Mutations in a minibinder designed against a lasso peptide biosynthesis B2 protein

The target is the lasso peptide biosynthesis B2 protein from Sphingopyxis sp.

Target sequence, which may be one domain of the protein: MTRIGAWEVGRRRFEASLWLRFGGLSPTVERWRQLRARSVRRLGRGRLAASAGDVSDLARGYADARLYVPARRRCVPDSLAMIYSLWRRGHDAELYFGVRLEPFAAHCWVQSGDLLLSDPLDIVREFTPVFRL

Starting binder sequence: NSEEDEEEMDAIAIQVIFEIGQKERLLKKLGPENDSPLARYLRRNRRQLKEILEIIREYPASDDPDEKREKMLEILEAWRDFRENN

Here is the predicted structure of the unmutated complex.
Amino acid sequence: MTRIGAWEVGRRRFEASLWLRFGGLSPTVERWRQLRARSVRRLGRGRLAASAGDVSDLARGYADARLYVPARRRCVPDSLAMIYSLWRRGHDAELYFGVRLEPFAAHCWVQSGDLLLSDPLDIVREFTPVFRL
Amino acid sequence: NSEEDEEEMDAIAIQVIFEIGQKERLLKKLGPENDSPLARYLRRNRRQLKEILEIIREYPASDDPDEKREKMLEILEAWRDFRENN
């Protein structure tokens, strides 16, 4: 399993930020769906079944590599960068958008099945999902 | 078709979340004691948007196709009414 390095994290984070700034959230979500579909076609569905341990190691690698990227942590672009890095490696992880109404907040995170990859449970449990990709 | 409906619901959810966030930021700058016509307008819009978001949160959890369709139509009508009156 190929590690996620700082160059890749920086690139994916920059691309996500650029799409969000100039395209907005809706076009960026549509683009990421296209990126997922392209990754599935390139890798084939039968090559996805990496173990839960492998995806956790990659997420930890992303977090470690992220320390070397000179950009503020933001849940949306960082989740987009992480999820694309996972899809490129054949993992069928999902990106969630959720909300908390009082006080109002929106949050974005990544998980694989029940395994939380980007955020701890005590944060995620505050939010109700409204869509995923 | 069903796929196009889900994409449309996602797009509406994104817009609603964005609109609430903008209203929250503007109201924070105005302060909680501000009772100007602008502040009252923003609070009313925020309330309407949060009502739409409540229905949106229920939409993906519905197991009944008829209930899901009914919620979708409710969301579309509420979103249209918000846009036309604001």
């Amino acid at each position: 399993m190929t590690r996620i390095g700082a160059w890749e994290v920086g690139r994916r984070r920059f691309e996500a930020s650029l799409w969000l700034r100039f395209g907005g959230l809706s076009p960026t979500v549509e683009r990421w769906r296209q990126l997922r579909a392209r990754s599935v076609r390139r890798l084939g569905r039968g090559r996805l079944a990496a173990s839960a341990g492998d995806v956790s190691d990659l997420a930890r690698g992303y977090a470690d590599a992220r320390l070397y990227v000179p950009a503020r942590r933001r849940c949306v672009p960082d989740s987009l960068a992480m999820i694309y890095s996972l899809w490129r490696r054949g993992h069928d992880a999902e990106l969630y958008f959720g909300v908390r109404l009082e006080p109002f907040a929106a949050h974005c995170w990544v998980q694989s099945g029940d395994l939380l990859l980007s955020d701890p449970l005590d944060i995620v449990r505050e939010f109700t999902p409204v869509f995923r990709l | 078709n069903s796929e196009e409906d889900e994409e449309e619901m996602d797009a509406i959810a994104i817009q609603v979340i964005f609109e609430i966030g903008q209203k929250e930021r503007l109201l924070k700058k105005l302060g909680p004691e501000n009772d100007s016509p602008l502040a009252r307008y923003l609070r009313r819009n925020r309330r309407q948007l949060k009502e739409i978001l409540e229905i949106i949160r229920e939409y993906p959890a519905s197991d009944d196709p008829d209930e899901k369709r009914e919620k979708m139509l409710e969301i579309l009508e509420a979103w249209r009414d918000f846009r036309e009156n604001n």

All structures and effects described here come from computation and not from experiment.

The first trial changes P to V at binder position 60 and is predicted to be beneficial. The proline, in helix 2, only grazes target V130, whereas valine rests against both P129 and V130. Binder I14, K50 and R57 lose some contact, but a better nonpolar fit and the removal of a proline from a helix probably outweigh this. The variant becomes the parent, the design on which further mutations are made.

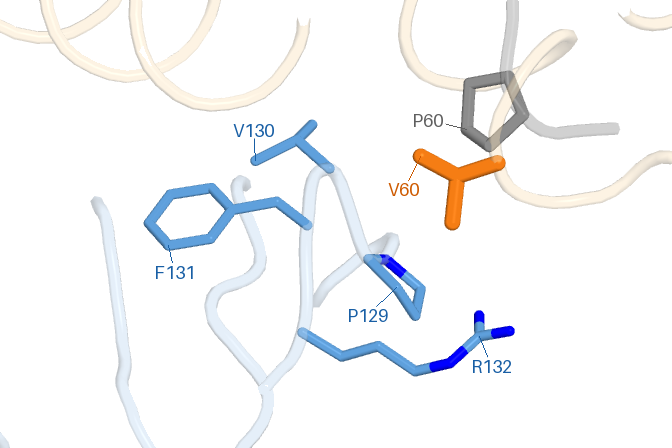
P to V at position 60, with the old side chain gray, the new one orange, and target P129, V130, F131 and R132 blue. Dashes in these pictures mark polar contacts in a single prediction; a bond that most other predictions lack is treated as absent in the text.

In the second trial, L to M at position 42 is predicted to be neutral. Neither side chain at this helix 2 site keeps a steady contact with the target, and the two are alike in size and hydrophobicity. Despite small changes elsewhere, such as binder R57 regaining target V99, the parent stands.

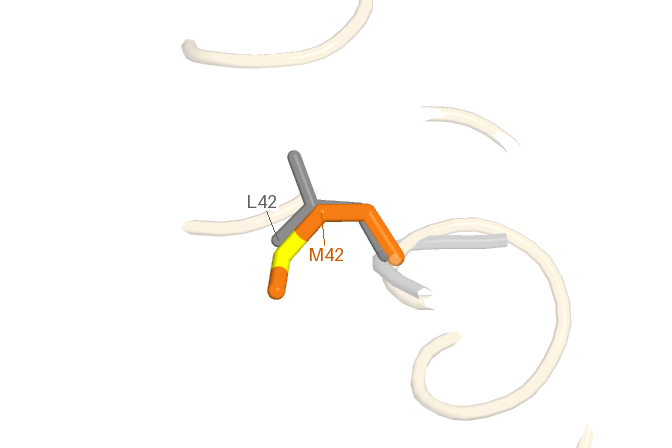
L to M at position 42, with no target residue near enough to draw.

The third trial, E to P at position 54, gives a much poorer predicted binder. The glutamate lies against target L101, which proline hardly reaches. Proline also lacks the amide hydrogen that helical hydrogen bonding needs, so it may distort helix 2. Other contacts rearrange, with neighbouring binder L53 losing target V130. E54 is retained.

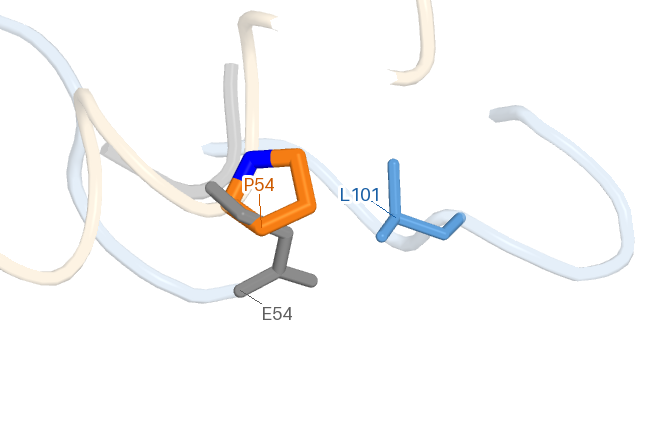
E to P at position 54, beside target L101.

With D to S at position 10, the fourth trial, predicted affinity increases greatly. The aspartate in helix 1 forms a salt bridge with target R33 and touches F131. Serine keeps both partners, now through a hydrogen bond to R33, while binder A13 gains contact with target V130 and binder L53 with target F104. The smaller, uncharged side chain may let the helices settle more snugly. S10 joins V60 in the parent.

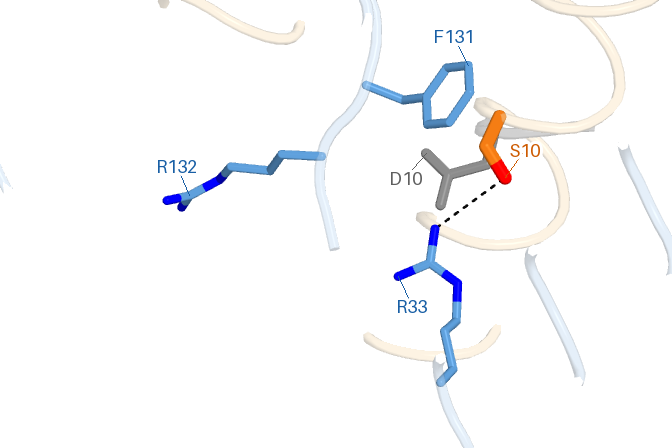
D to S at position 10, with target R33, F131 and R132.

The fifth trial combines A to F at position 13 with I to Y at position 14, and is predicted to be strongly deleterious. In helix 1 of the parent, A13 meets target V130, and I14 nestles among target L25, S26, V29 and F131. The variant cannot be placed reliably on the target. Aromatic rings may be too bulky here, though neither mutation can be blamed alone. Both are discarded.

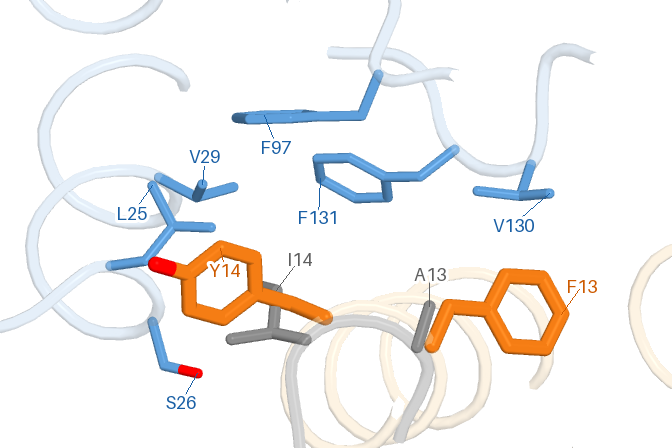
A to F at position 13 and I to Y at position 14, with target L25, S26, V29, F97, V130 and F131.

The sixth trial pairs A to W at position 13 with I to M at position 20, and the variant is predicted to bind far worse. The original helix 1 residues touch target V130 and F104, respectively, and no dependable binding arrangement emerges for their replacements. Crowding by tryptophan is plausible, but methionine may contribute. The parent is unchanged.

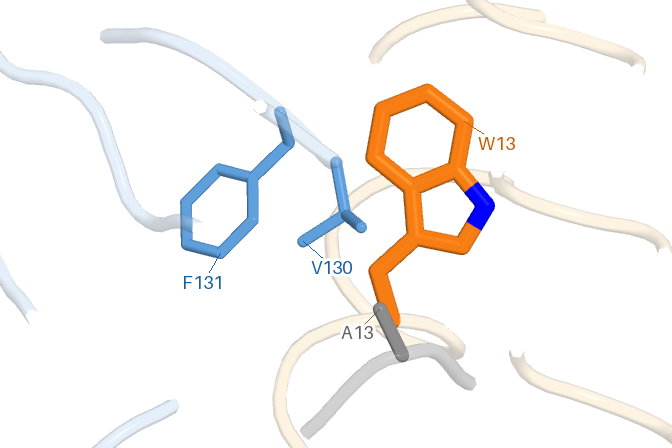
A to W at position 13, with target V130 and F131.

In the seventh trial, A to M at position 11, predicted affinity decreases sharply. The alanine in helix 1 merely brushes target S26, yet the variant has no well-defined position on the target. Losing so light a contact does not explain the result; there may be too little room for a long side chain. Alanine stays.

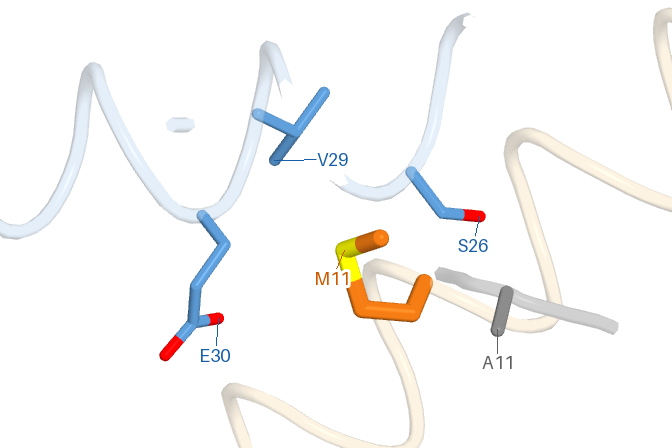
A to M at position 11, with target S26, V29 and E30.

The eighth trial changes N to D at position 34 and leaves predicted affinity about the same. This binder loop residue has no lasting target contact in either form, so the added negative charge appears to matter little. The mutation is not kept.

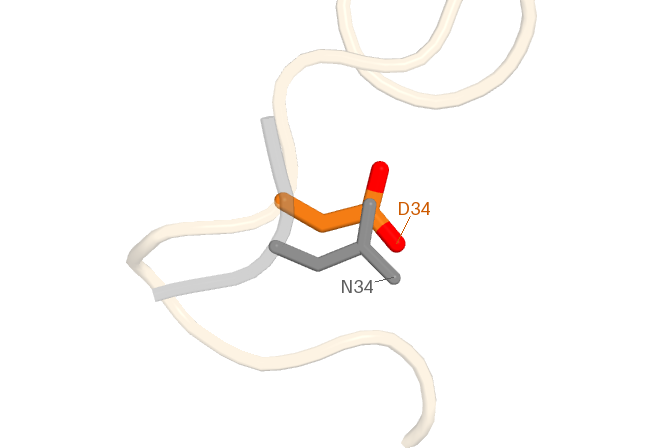
N to D at position 34, with no target residue close enough to show.

The ninth trial, E to T at position 24, is predicted to be deleterious. The helix 1 glutamate leans on target F104, probably through its methylene groups, whereas the shorter, branched threonine makes no steady contact. Even a charged residue can offer useful nonpolar surface. The parent keeps E24.

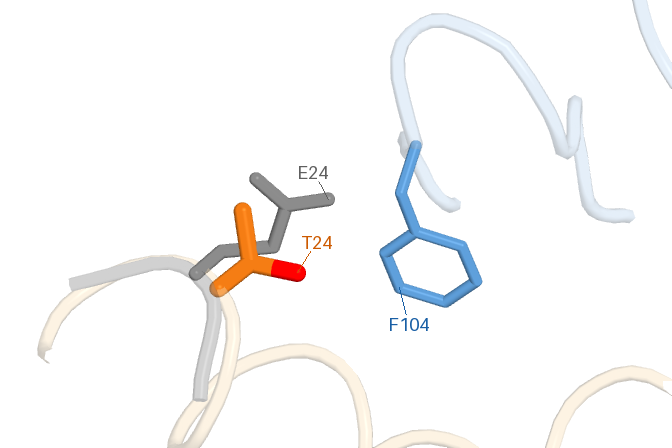
E to T at position 24, beside target F104.

The tenth trial makes two mutations, F to Q at position 18 and R to G at position 57, and yields a better predicted binder. In helix 1, F18 has no stable partner on the target, while glutamine lightly touches target L25. In helix 2, R57 lies across target V99, L101 and T128 and hydrogen bonds to T128, while glycine only skims T128, P129 and V130. Binder E7 also gains contact with target R33. These contacts do not readily explain the gain, and neither mutation can be credited alone. Both enter the parent.

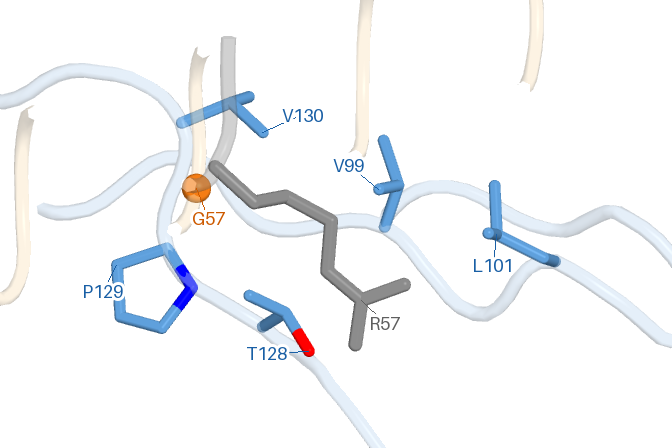
R to G at position 57, with target V99, L101, T128, P129 and V130.

In the eleventh trial, I to V at position 14 and L to N at position 53 together lower predicted affinity greatly. Binder I14 sits against target L25, S26, V29 and F131, and binder L53, in helix 2, against target V99, L101, F104 and V130. No trustworthy complex is predicted for the variant. Shortening one hydrophobic anchor and making the other polar could each be costly, and the pair is dropped.

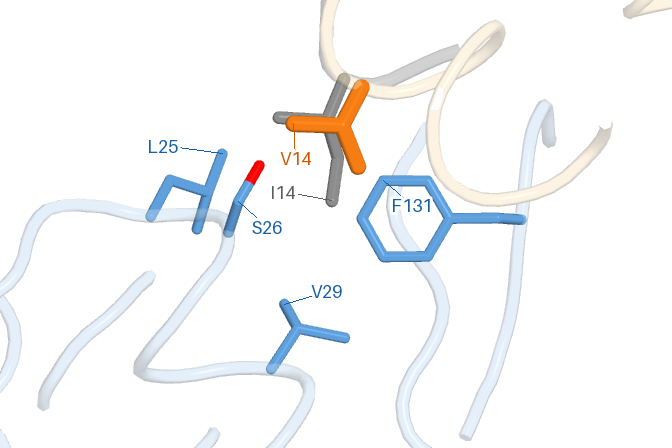
I to V at position 14, with the variant overlaid on the parent's pose near target L25, S26, V29 and F131.

The twelfth trial, E to F at position 7 with L to R at position 53, gives a far poorer predicted binder. E7 in helix 1 touches target R33 and lies near the like charge of target E30. Phenylalanine would remove that repulsion, but arginine would bring a charge into the hydrophobic patch that binder L53 covers. The latter is the likelier problem, although the variant's placement is too uncertain to tell. Neither mutation is kept.

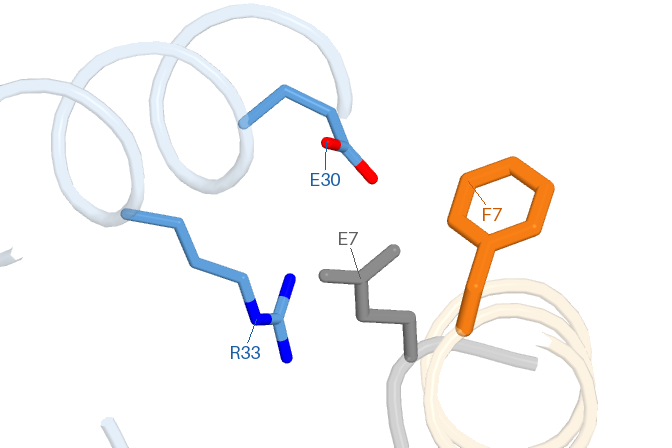
E to F at position 7, with the variant overlaid on the parent's pose near target E30 and R33.

The thirteenth trial changes A to S at position 13 and I to K at position 20, and is predicted to be highly deleterious. Their respective contacts with target V130 and F104 disappear, and the binder adopts a different pose in which neither new residue holds the target. Making this face of helix 1 more polar probably spoils its match to the nonpolar site. The parent stands.

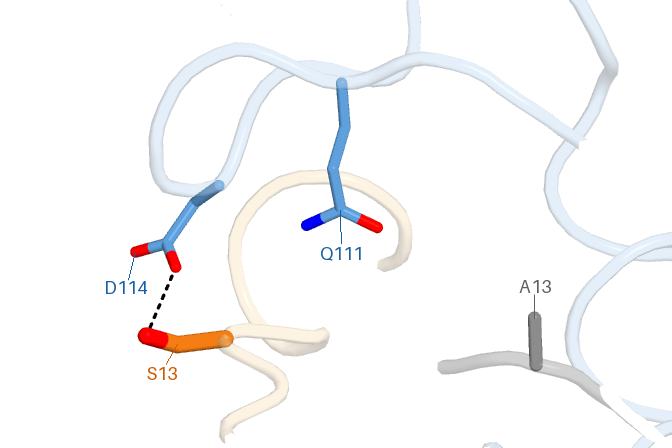
A to S at position 13, with the parent overlaid on the new pose near target Q111 and D114.

In the fourteenth trial, G to S at position 57 is predicted to be neutral. Like glycine, serine makes only glancing contact with target T128, P129 and V130. A small side chain seems to fit without adding anything, and glycine remains.

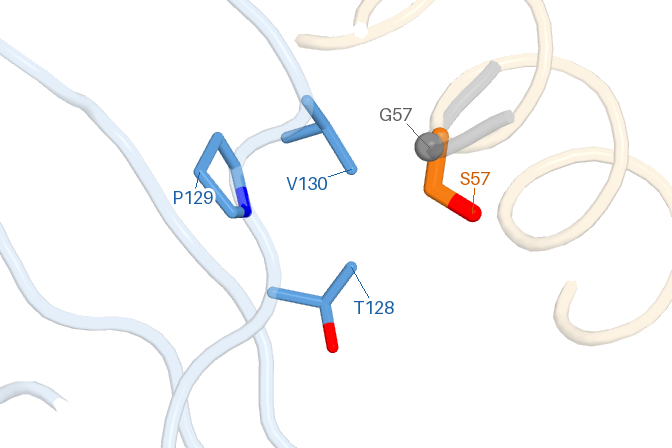
G to S at position 57, with target T128, P129 and V130.

The fifteenth trial combines E to D at position 24 with G to D at position 57, and the variant is predicted to bind much worse. In the current parent, E24 only just reaches target F104, and G57 lies lightly over target T128, P129 and V130. The variant finds no reliable placement. A carboxylate at position 57 may be poorly accommodated beside this largely nonpolar strand, but shortening residue 24 could also matter. Both are set aside.

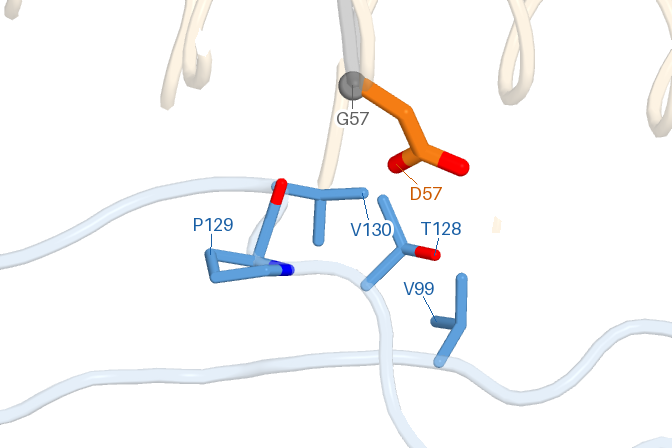
G to D at position 57, with the variant overlaid on the parent's pose near target V99, T128, P129 and V130.

With E to W at position 24 and K to R at position 50, the sixteenth trial, predicted affinity decreases. Tryptophan makes fuller contact than glutamate, meeting target L101 and F104. In helix 2, arginine preserves the lysine's salt bridge to target E102 and its packing against L101, but loses the hydrogen bond to the L101 backbone and the contact with F104. Binder L53 also parts from target F104. These losses may outweigh what tryptophan adds, and the parent is retained.

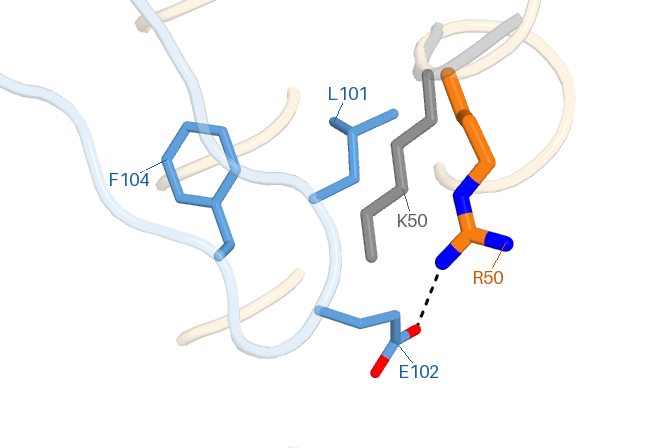
K to R at position 50, with target L101, E102 and F104.

The seventeenth trial, V to I at position 60, leaves predicted affinity essentially unchanged. Isoleucine keeps the contacts with target P129 and V130 and extends to F131. Valine apparently supplies the useful nonpolar contact already, and it stays.

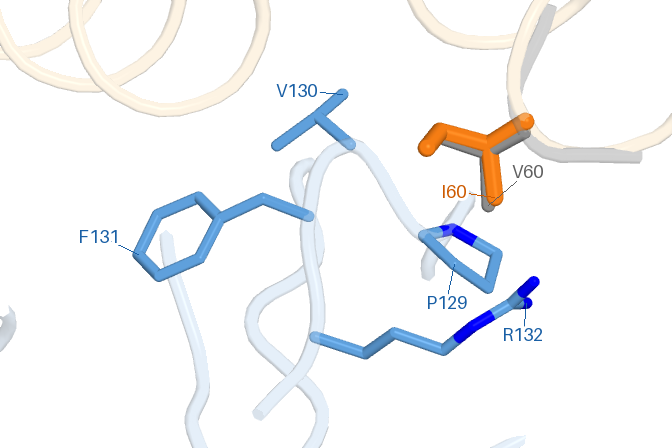
V to I at position 60, with target P129, V130, F131 and R132.

The best design is the one from the tenth trial, carrying D to S at position 10, F to Q at position 18, R to G at position 57 and P to V at position 60. It is predicted to bind far better than the starting design, and its interface is modelled with confidence.

Final binder sequence: NSEEDEEEMSAIAIQVIQEIGQKERLLKKLGPENDSPLARYLRRNRRQLKEILEIIGEYVASDDPDEKREKMLEILEAWRDFRENN

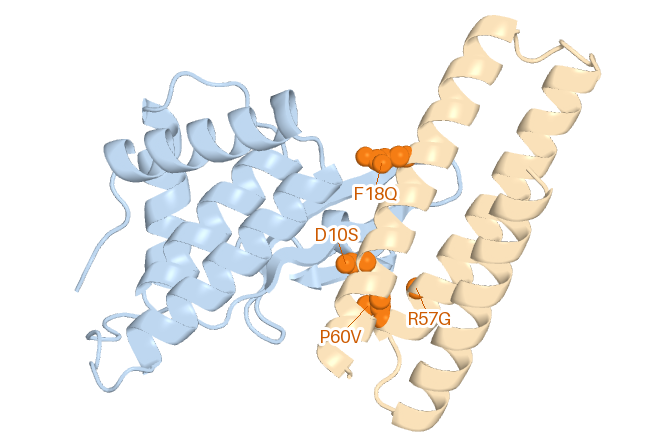
The final complex, with the target pale blue, the binder pale orange and the side chains that differ from the start as orange spheres.

Against this target, the predictions favor two helices presenting a closely fitted, mostly aliphatic face. On binder helix 1, I14 covers target L25, S26, V29 and F131, I17 meets target F97, V99 and F104, and I20 adds to the cover of that same F104. On binder helix 2, L53 spans target V99, L101, F104 and V130, while I56 and a valine or isoleucine at position 60 lie against the target strand around V130.

The predictions also favor small residues nearby: serine at binder position 10, hydrogen bonded to target R33, alanine at 11 and probably 13, and glycine or serine at 57. Long polar side chains suit the target loop from L101 to F104, where binder K50 supplies a salt bridge and a backbone hydrogen bond, flanked by binder E24 and E54.

The changes to avoid are proline at binder position 54, methionine at 11 and threonine at 24. Less certainly, because they appear only in paired mutations, the predictions disfavor aromatic bulk at 13 and 14, polar or charged residues at 13, 20 and 53, and aspartate at 57.